User: The target is PTS sugar transporter subunit IIA from Brachybacterium, possibly just one domain of it.

Target sequence: MSTSLTQLITDEHVILGARPQSWKDAIRLAAAPLVASASVTDHYIDRMIEVVQAYGPYIVLAPGVALAHAQPDGSVTRTAMSAMTVPEGVSFGHDENDPVRLVLCLAAADSTSHLEALKAFVQIMRDPDAVDRLVLATSPQGFRTLLEPSPL

Starting minibinder, 67 residues: DSSEEESLKRLMALLFRFRFIFMRFFIRAAREASEESSEEIFEEFEEFLEFFLRAFERLEEKLRQLR

The predicted pose of the binder on its target:
């Protein structure tokens, strides 16, 4: 049975309509539910920001979407994801894919969980309209429903 | 040896990032392809990720042995 992003992103891990001040603020806001649910520590958030500071906005993987992450280093208690929509957009500094309107945070406790989450993410993002639909969600439950594979 | 340990950590960090560069390429290719070709591209992506997982696990095991 394959992993679905809906299994990793609970209602409490969804933030709709955020207006972050900067890309750093976007990562902090998007990751806050993971700290609140004890899935990660605050150190993991610092690590995600440090990676982008060091290596640039490589985490902006397609127009409008970033997938924040860091290597596991003991600061991830369990595999989880969060999602945050930013209808007005926020700049991460990516030449082609800015502005970002969807920020996902992935905390994977091991390499296998990390891999399965990446497969599920790419499966959703193969659809060029995915970000537009997700940004329009009006409830965490509605957002998570859109993450299910479409029969159409 | 802390030098060997640091070299392994740097290699693991490099591989971790290259995966994301490759993901951007696959997403773009899949979006531009026909529906049938997009499925083939996704299958190639999955094979790449499985290979990456095994390589990363081998490096993790080597790092544990140094500890």
């Amino acid at each position: 049975m394959s992993t679905s992003l809906t299994q990793l992103i609970t209602d409490e891990h969804v933030i709709l309509g955020a207006r972050p001040q900067s890309w750093k603020d976007a990562i902090r806001l998007a990751a806050a539910p993971l700290v609140a649910s004890a899935s990660v520590t605050d150190h993991y958030i610092d690590r995600m920001i440090e990676v982008v500071q060091a290596y640039g906005p490589y985490i902006v993987l397609a127009p409008g979407v970033a997938l924040a992450h860091a290597q596991p280093d003991g600061s991830v208690t369990r595999t989880a994801m969060s999602a945050m929509t930013v209808p007005e957009g926020v700049s991460f500094g990516h030449d082609e894919n800015d502005p970002v309107r969807l920020v996902l945070c992935l905390a994977a406790a091991d390499s296998t969980s990390h891999l399965e989450a990446l497969k599920a993410f790419v499966q959703i993002m193969r659809d060029p309209d995915a970000v537009d639909r997700l940004v329009l969600a009006t409830s965490p439950q509605g957002f998570r429903t859109l993450l299910e594979p479409s029969p159409l | 040896d802390s030098s060997e340990e640091e070299s392994l950590k740097r290699l693991m960090a490099l591989l971790f990032r290259f995966r994301f560069i490759f993901m951007r390429f696959f997403i773009r290719a899949a979006r531009e392809a026909s529906e049938e070709s997009s499925e083939e591209i996704f299958e190639e992506f999955e094979e790449f990720l499985e290979f990456f997982l095994r390589a990363f696990e081998r490096l993790e095991e080597k790092l544990r042995q140094l500890r």

What is the site like?

Expert: It includes a helical stretch of the target from Ser111 to Arg126 and loops bearing Tyr58, Leu61, His69 and Gln71. Two binder helices lie against it. All structures and outcomes here are computed, and none has been measured experimentally. Edits are always to the binder, and the residues it is said to touch are the target's.

User: On the binder's second helix, Ser38 hydrogen-bonds to target Arg126, Leu49 rests against Leu115, Leu118 and Lys119, and Glu50 forms a salt bridge with Lys119. Does Ser38Glu + Leu49Asp + Glu50Met strengthen or weaken the complex?

Expert: It is predicted to weaken it greatly, so the start remains the running best. No reliable pose emerges. Burying a charge against the target's leucines may be costly, though the edits cannot be separated.

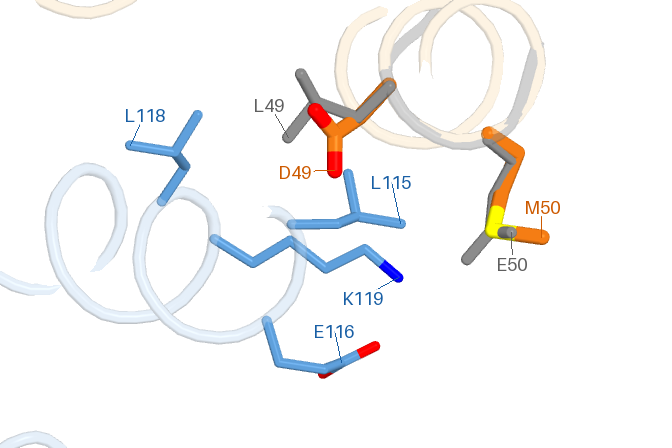
Leu49Asp and Glu50Met are laid onto the earlier pose, with old side chains gray, new ones orange, and target Leu115, Leu118 and Lys119 blue. In every panel, a dashed line is a polar contact in that particular model; only those that persist from model to model count as bonds in the text.

User: On the first helix, Ala13 grazes target Gln71, while Phe20 sits among Tyr58, Ile59, Leu61, Leu67, His69 and Leu118. What is Ala13Leu + Phe20Trp likely to do?

Expert: Diminish predicted binding. Leu13 reaches Tyr55, but binder Arg17 loses its hydrogen bond there, and Trp20 misses Leu118. The larger ring may fit poorly, or Leu13 may displace Arg17.

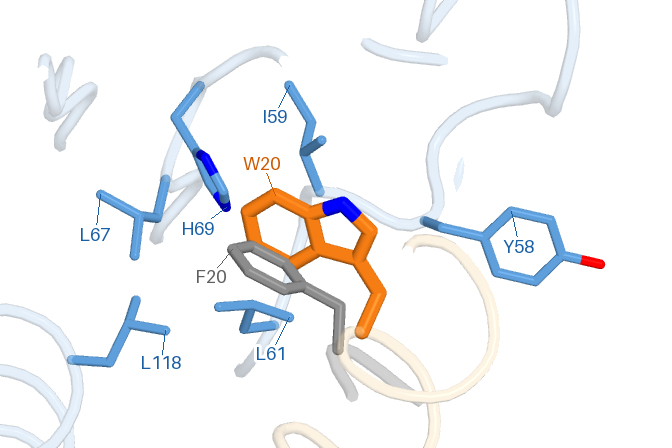
Phe20Trp is shown among target Tyr58, Leu61, His69 and Leu118.

User: First-helix Met23 touches target Leu61, Leu118 and Phe121, Ser38 bonds to Arg126, and Leu49 covers Leu115 and Leu118. What is the expected effect of Met23Glu + Ser38Thr + Leu49Ile?

Expert: It is expected to diminish binding. The mutant cannot be placed confidently, but glutamate plausibly suits those greasy surroundings poorly.

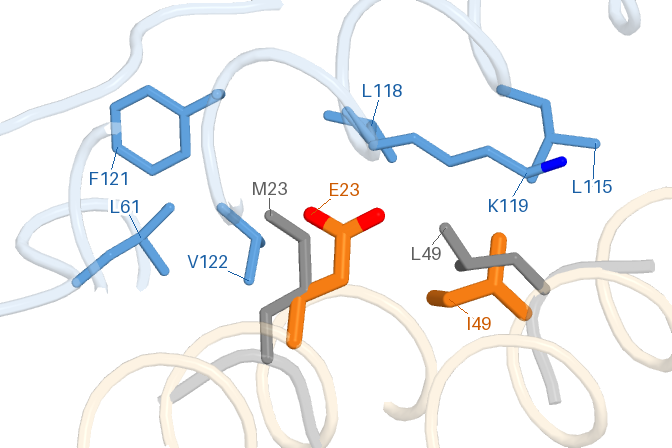
Met23Glu and Leu49Ile are overlaid on the earlier pose beside target Leu61, Leu115, Leu118 and Phe121.

User: Does Met23Phe alone, at that same hydrophobic patch, retain less affinity than the running best?

Expert: Yes, far less in the prediction. There is no dependable pose to inspect, but a rigid ring may need more room than the patch offers.

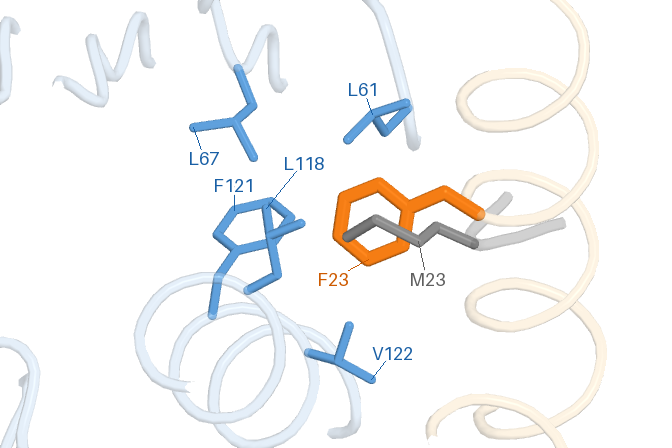
Met23Phe is shown with target Leu61, Leu118 and Phe121.

User: Arg17 bonds to target Tyr55 and leans on Tyr58, Leu49 meets Leu115 and Leu118, and Glu57 brushes Thr112. Does Arg17Gly + Leu49Val + Glu57Ala improve on the running best?

Expert: No, predicted binding declines, and the pose is uncertain. Glycine could loosen the first helix, and valine could fall short of the target's leucines.

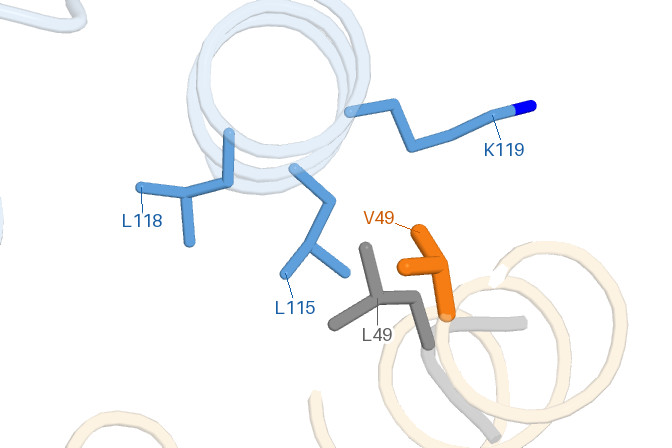
Leu49Val is shown with target Leu115, Leu118 and Lys119.

User: First-helix Arg19 hydrogen-bonds to target His114 and touches Leu118. What is the predicted effect of Arg19Gln?

Expert: Positive. Gln19 keeps both contacts and adds a hydrogen bond to His69, although the binder loses the Arg17 bond to Tyr55 and the Glu50 bridge to Lys119. A shorter, neutral amide probably suits these histidines better. This becomes the running best.

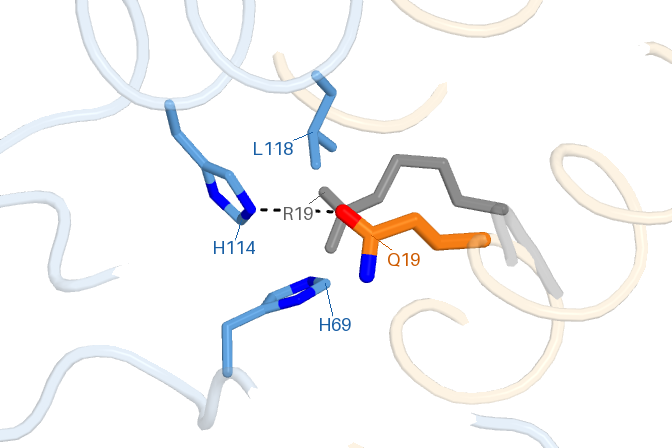
Arg19Gln is shown with target His69, His114 and Leu118.

User: Phe16 lies against target His69, Ala70 and Gln71. Arg31 bonds to the Met125 backbone and touches Arg126 and Pro128. Does Phe16Leu + Arg31Pro strengthen or weaken the complex?

Expert: It weakens the modelled complex sharply. Leu16 meets Val51 and Gln71, while Pro31 keeps only Arg126. Losing the aromatic face may hurt, as may a proline that removes a hydrogen bond and tends to distort helices.

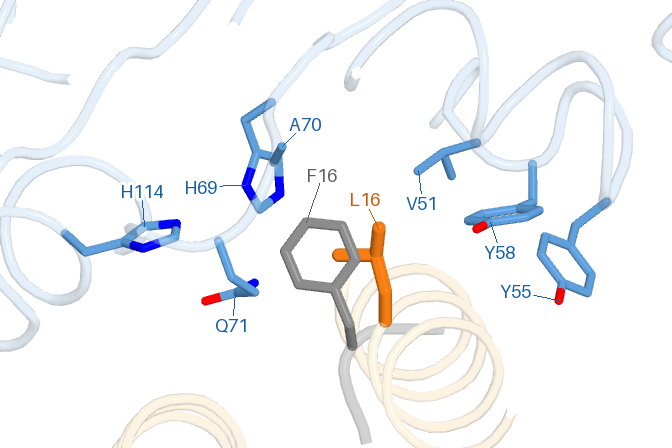
Phe16Leu is shown with target Val51, His69, Ala70 and Gln71.

User: Ala13 skims target Tyr55 and Gln71, Phe16 covers the His69 loop, and Ile27 contacts Val122 and Met125. What is Ala13Arg + Phe16Asn + Ile27Ser likely to do?

Expert: Greatly diminish predicted binding, leaving no trustworthy pose. Two small polar replacements probably strip too much hydrophobic surface from the first helix.

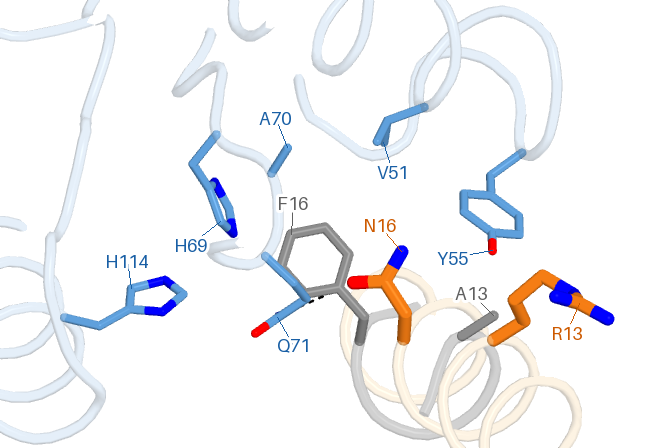
Phe16Asn and Ala13Arg are shown with target Tyr55, His69 and Gln71.

User: First-helix Ala30 scarcely reaches target Arg126, and second-helix Leu53 touches His114 and Leu115. What is expected of Ala30Met + Leu53Asn?

Expert: It is expected to enhance binding, and both edits join the running best. Met30 lies against Val122 and Arg126, while Asn53 hydrogen-bonds to Ser111 and still touches Leu115. The added packing, the polar match or both could be responsible.

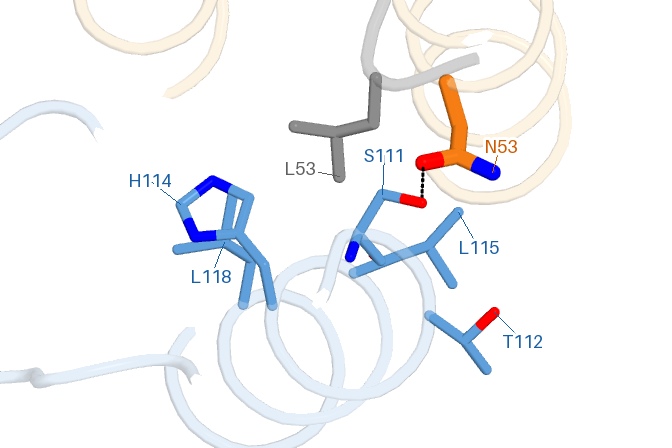
Leu53Asn is shown with target Ser111, His114 and Leu115.

User: Arg24 rests on target Leu61. Does Arg24Ala retain less affinity than the running best?

Expert: No, computed affinity is about the same, and the edit is not kept. Alanine still touches Leu61, suggesting that arginine's charged tip adds little.

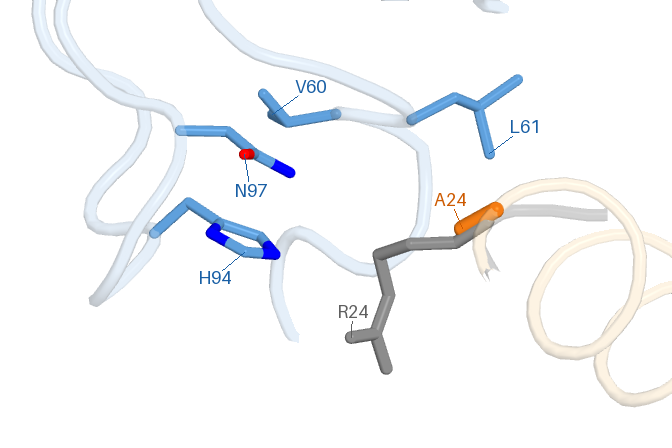
Arg24Ala is shown with target Val60, Leu61 and His94.

User: Second-helix Phe45 contacts target Val122. Does Phe45Ser improve binding?

Expert: No, predicted binding is on a par, so Phe45 stays. Serine hardly reaches Val122, but binder Met23 picks up that contact, perhaps compensating.

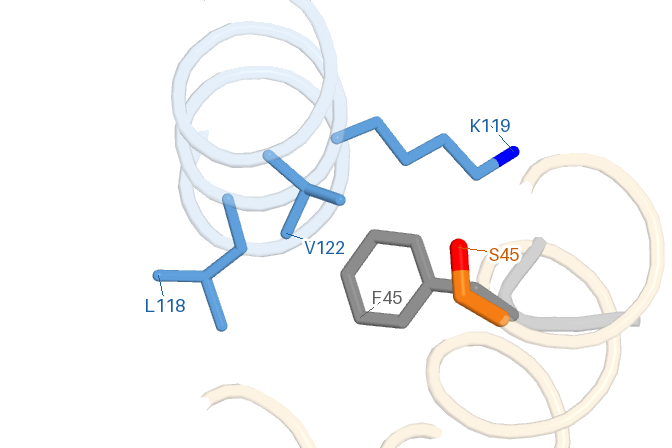
Phe45Ser is shown with target Leu118, Lys119 and Val122.

User: Arg31 engages the target's Met125 backbone, Arg126 and Pro128, and Leu49 covers Leu115 and Leu118. Briefly, what is the predicted effect of Arg31Met + Leu49Gln?

Expert: Strongly negative. Met31 retains only Pro128, and Gln49 only Leu115. Methionine's side chain cannot donate that hydrogen bond, and glutamine is a polar partner for leucines, so either may contribute.

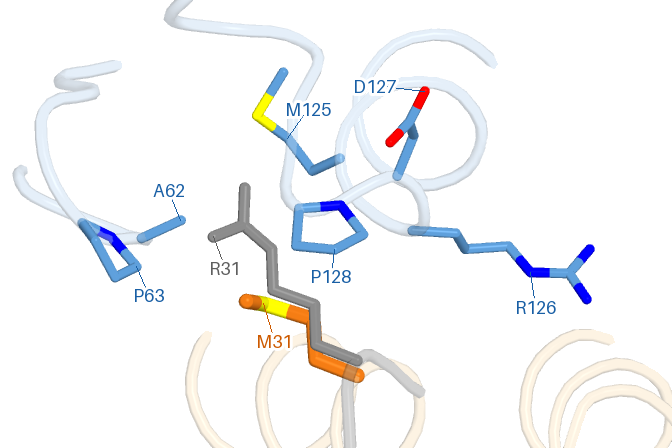
Arg31Met is shown with target Met125, Arg126 and Pro128.

User: Gln19 now bonds to target His114 and touches Leu118. Does the reversal Gln19Arg strengthen or weaken the complex?

Expert: It is predicted to weaken it. Arginine keeps Leu118 but loses the hydrogen bond, again suggesting that its length or charge is unwelcome beside the histidines.

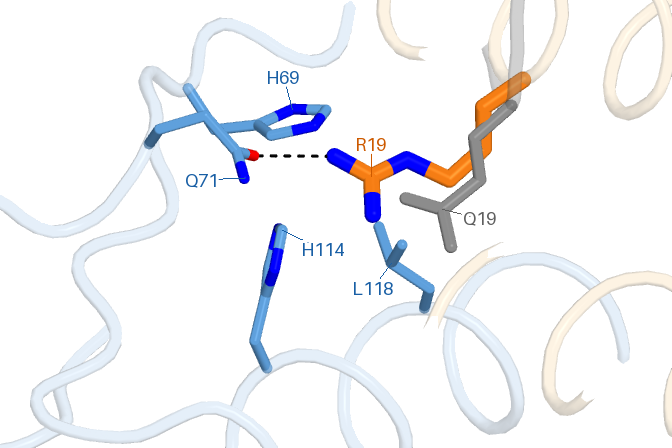
Gln19Arg is shown with target His69, His114 and Leu118.

User: Phe20 fills the pocket around target Leu67, Met30 touches Val122 and Arg126, and Glu50 again pairs with Lys119. What is Phe20Tyr + Met30Glu + Glu50Met likely to do?

Expert: Diminish predicted binding substantially. Tyr20 bonds to the backbones of Leu67 and His69 but leaves Leu118. Glu30 forms a salt bridge with Arg126 but leaves Val122, and Met50 gives up Lys119. The losses may outweigh the new polar contacts, though no single edit can be blamed.

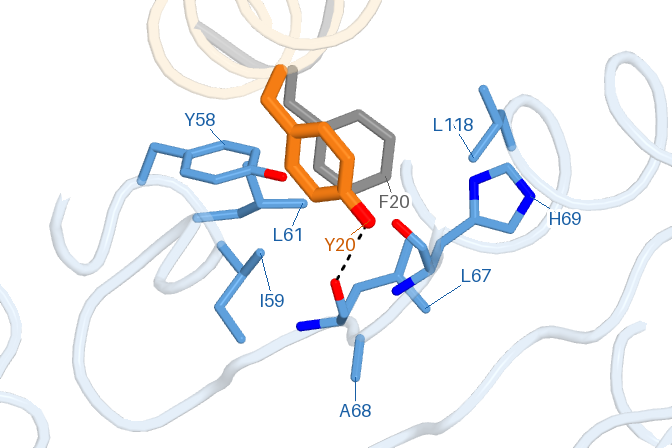
Phe20Tyr is shown with target Tyr58, Leu67, His69 and Leu118.

User: Gln19 bonds to target His114, Phe20 occupies that pocket, and Phe45 meets Val122. What is the expected effect of Gln19Asn + Phe20Lys + Phe45Gln?

Expert: It is expected to diminish binding. Asn19 loses the bond, while Gln45 keeps Val122. Lys20 bonds to His69 but abandons Ile59, Leu67 and Leu118, so a slender, charged chain probably fills the pocket less well than a ring.

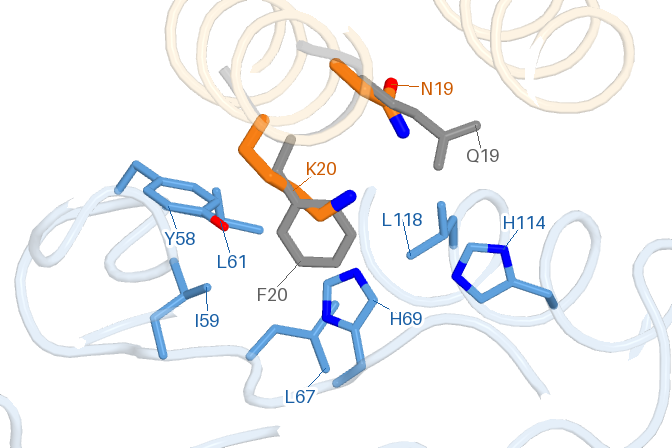
Phe20Lys and Gln19Asn are shown with target Leu67, His69, His114 and Leu118.

User: Given Arg24's contact with target Leu61, does Arg24Leu retain less affinity?

Expert: No, modelled affinity is about the same, and Arg24 stays. Leucine also touches Leu61, so extra hydrophobicity here seems to offer little.

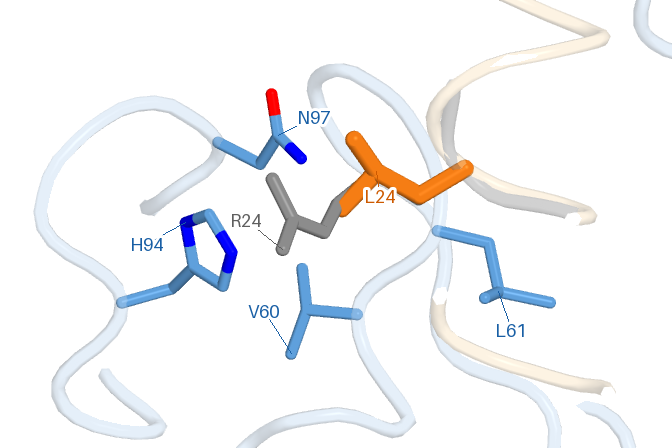
Arg24Leu is shown with target Val60, Leu61 and His94.

User: Met23 currently touches target Leu118 and Phe121. Does Met23Ala improve on the running best?

Expert: Yes, predicted binding improves, and the edit is carried forward. Ala23 keeps only Leu118, but binder Phe20 gains His114, Ile27 gains Leu61 and Phe45 gains Leu118. Some contacts lapse, including Met30's with Val122. A small residue may let the helices settle closer, which would also fit phenylalanine's poor showing here.

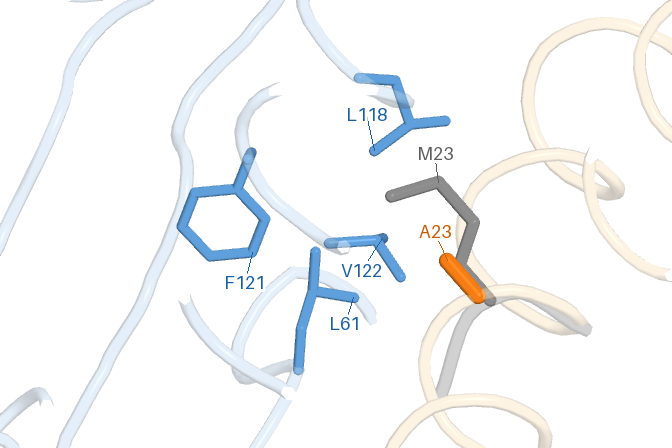
Met23Ala is shown with target Leu61, Leu118 and Phe121.

User: Phe20's pocket now includes target His114. Glu50 touches Leu115 and pairs with Lys119 near target Glu116, and second-helix Phe56 meets Gln71 and Ser111. What is the predicted effect of Phe20Tyr + Glu50Asn + Phe56Tyr?

Expert: Positive, so all three are kept. Tyr20 hydrogen-bonds to His69 and His114 while retaining Leu118, although binder Gln19 loses its His114 bond. Tyr56 bonds to Gln71, and Asn50 to Lys119, probably easing repulsion from Glu116. Tyr20 also appeared in a much poorer mutant, so its value may depend on neighbours such as binder Ala23, or the other edits may supply the gain.

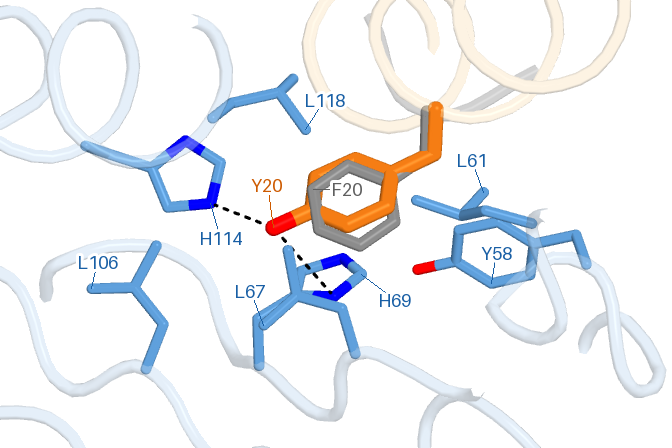
Phe20Tyr is shown with target Leu67, His69, His114 and Leu118.

User: Which design is best overall?

Expert: That last mutant, which is predicted to bind far better than the start. It carries Arg19Gln + Phe20Tyr + Met23Ala + Ala30Met + Glu50Asn + Leu53Asn + Phe56Tyr.

Final sequence: DSSEEESLKRLMALLFRFQYIFARFFIRAMREASEESSEEIFEEFEEFLNFFNRAYERLEEKLRQLR

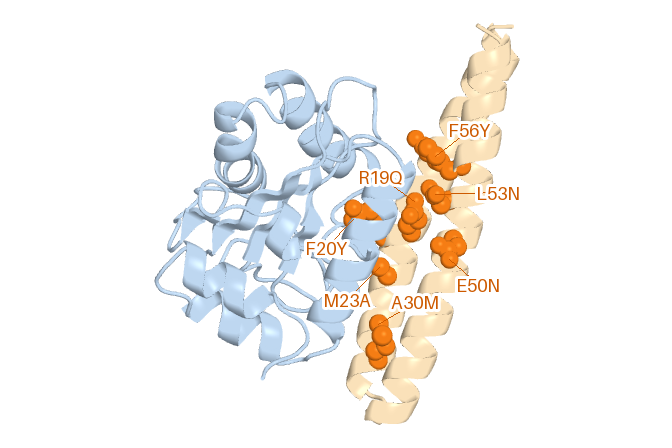
The final complex shows the target in pale blue and the binder in pale orange, with side chains changed from the start as orange spheres.

User: What does this target want from a binder?

Expert: On the first helix, the predictions favor phenylalanine at 16 against the target's His69 loop, and phenylalanine or tyrosine at 20 in the adjoining pocket. Hydrophobic Ile27 and Met30 cover the target's Val122 to Arg126 stretch, and Arg31 bonds to the Met125 backbone. The firmest preferences, from single edits, are small alanine at 23 and glutamine over arginine at 19.

On the second helix, they favor leucine at 49 against target Leu115 and Leu118, with neutral hydrogen-bonding side chains at 50, 53 and 56 facing Lys119, Ser111 and Gln71. Position 45 tolerates serine, much as 24 tolerates alanine or leucine.

They argue against a bulky ring at 23. Less certainly, because those edits come in groups, they also disfavor charge at 23, tryptophan or lysine at 20, and replacing Phe16, Arg31 or Leu49.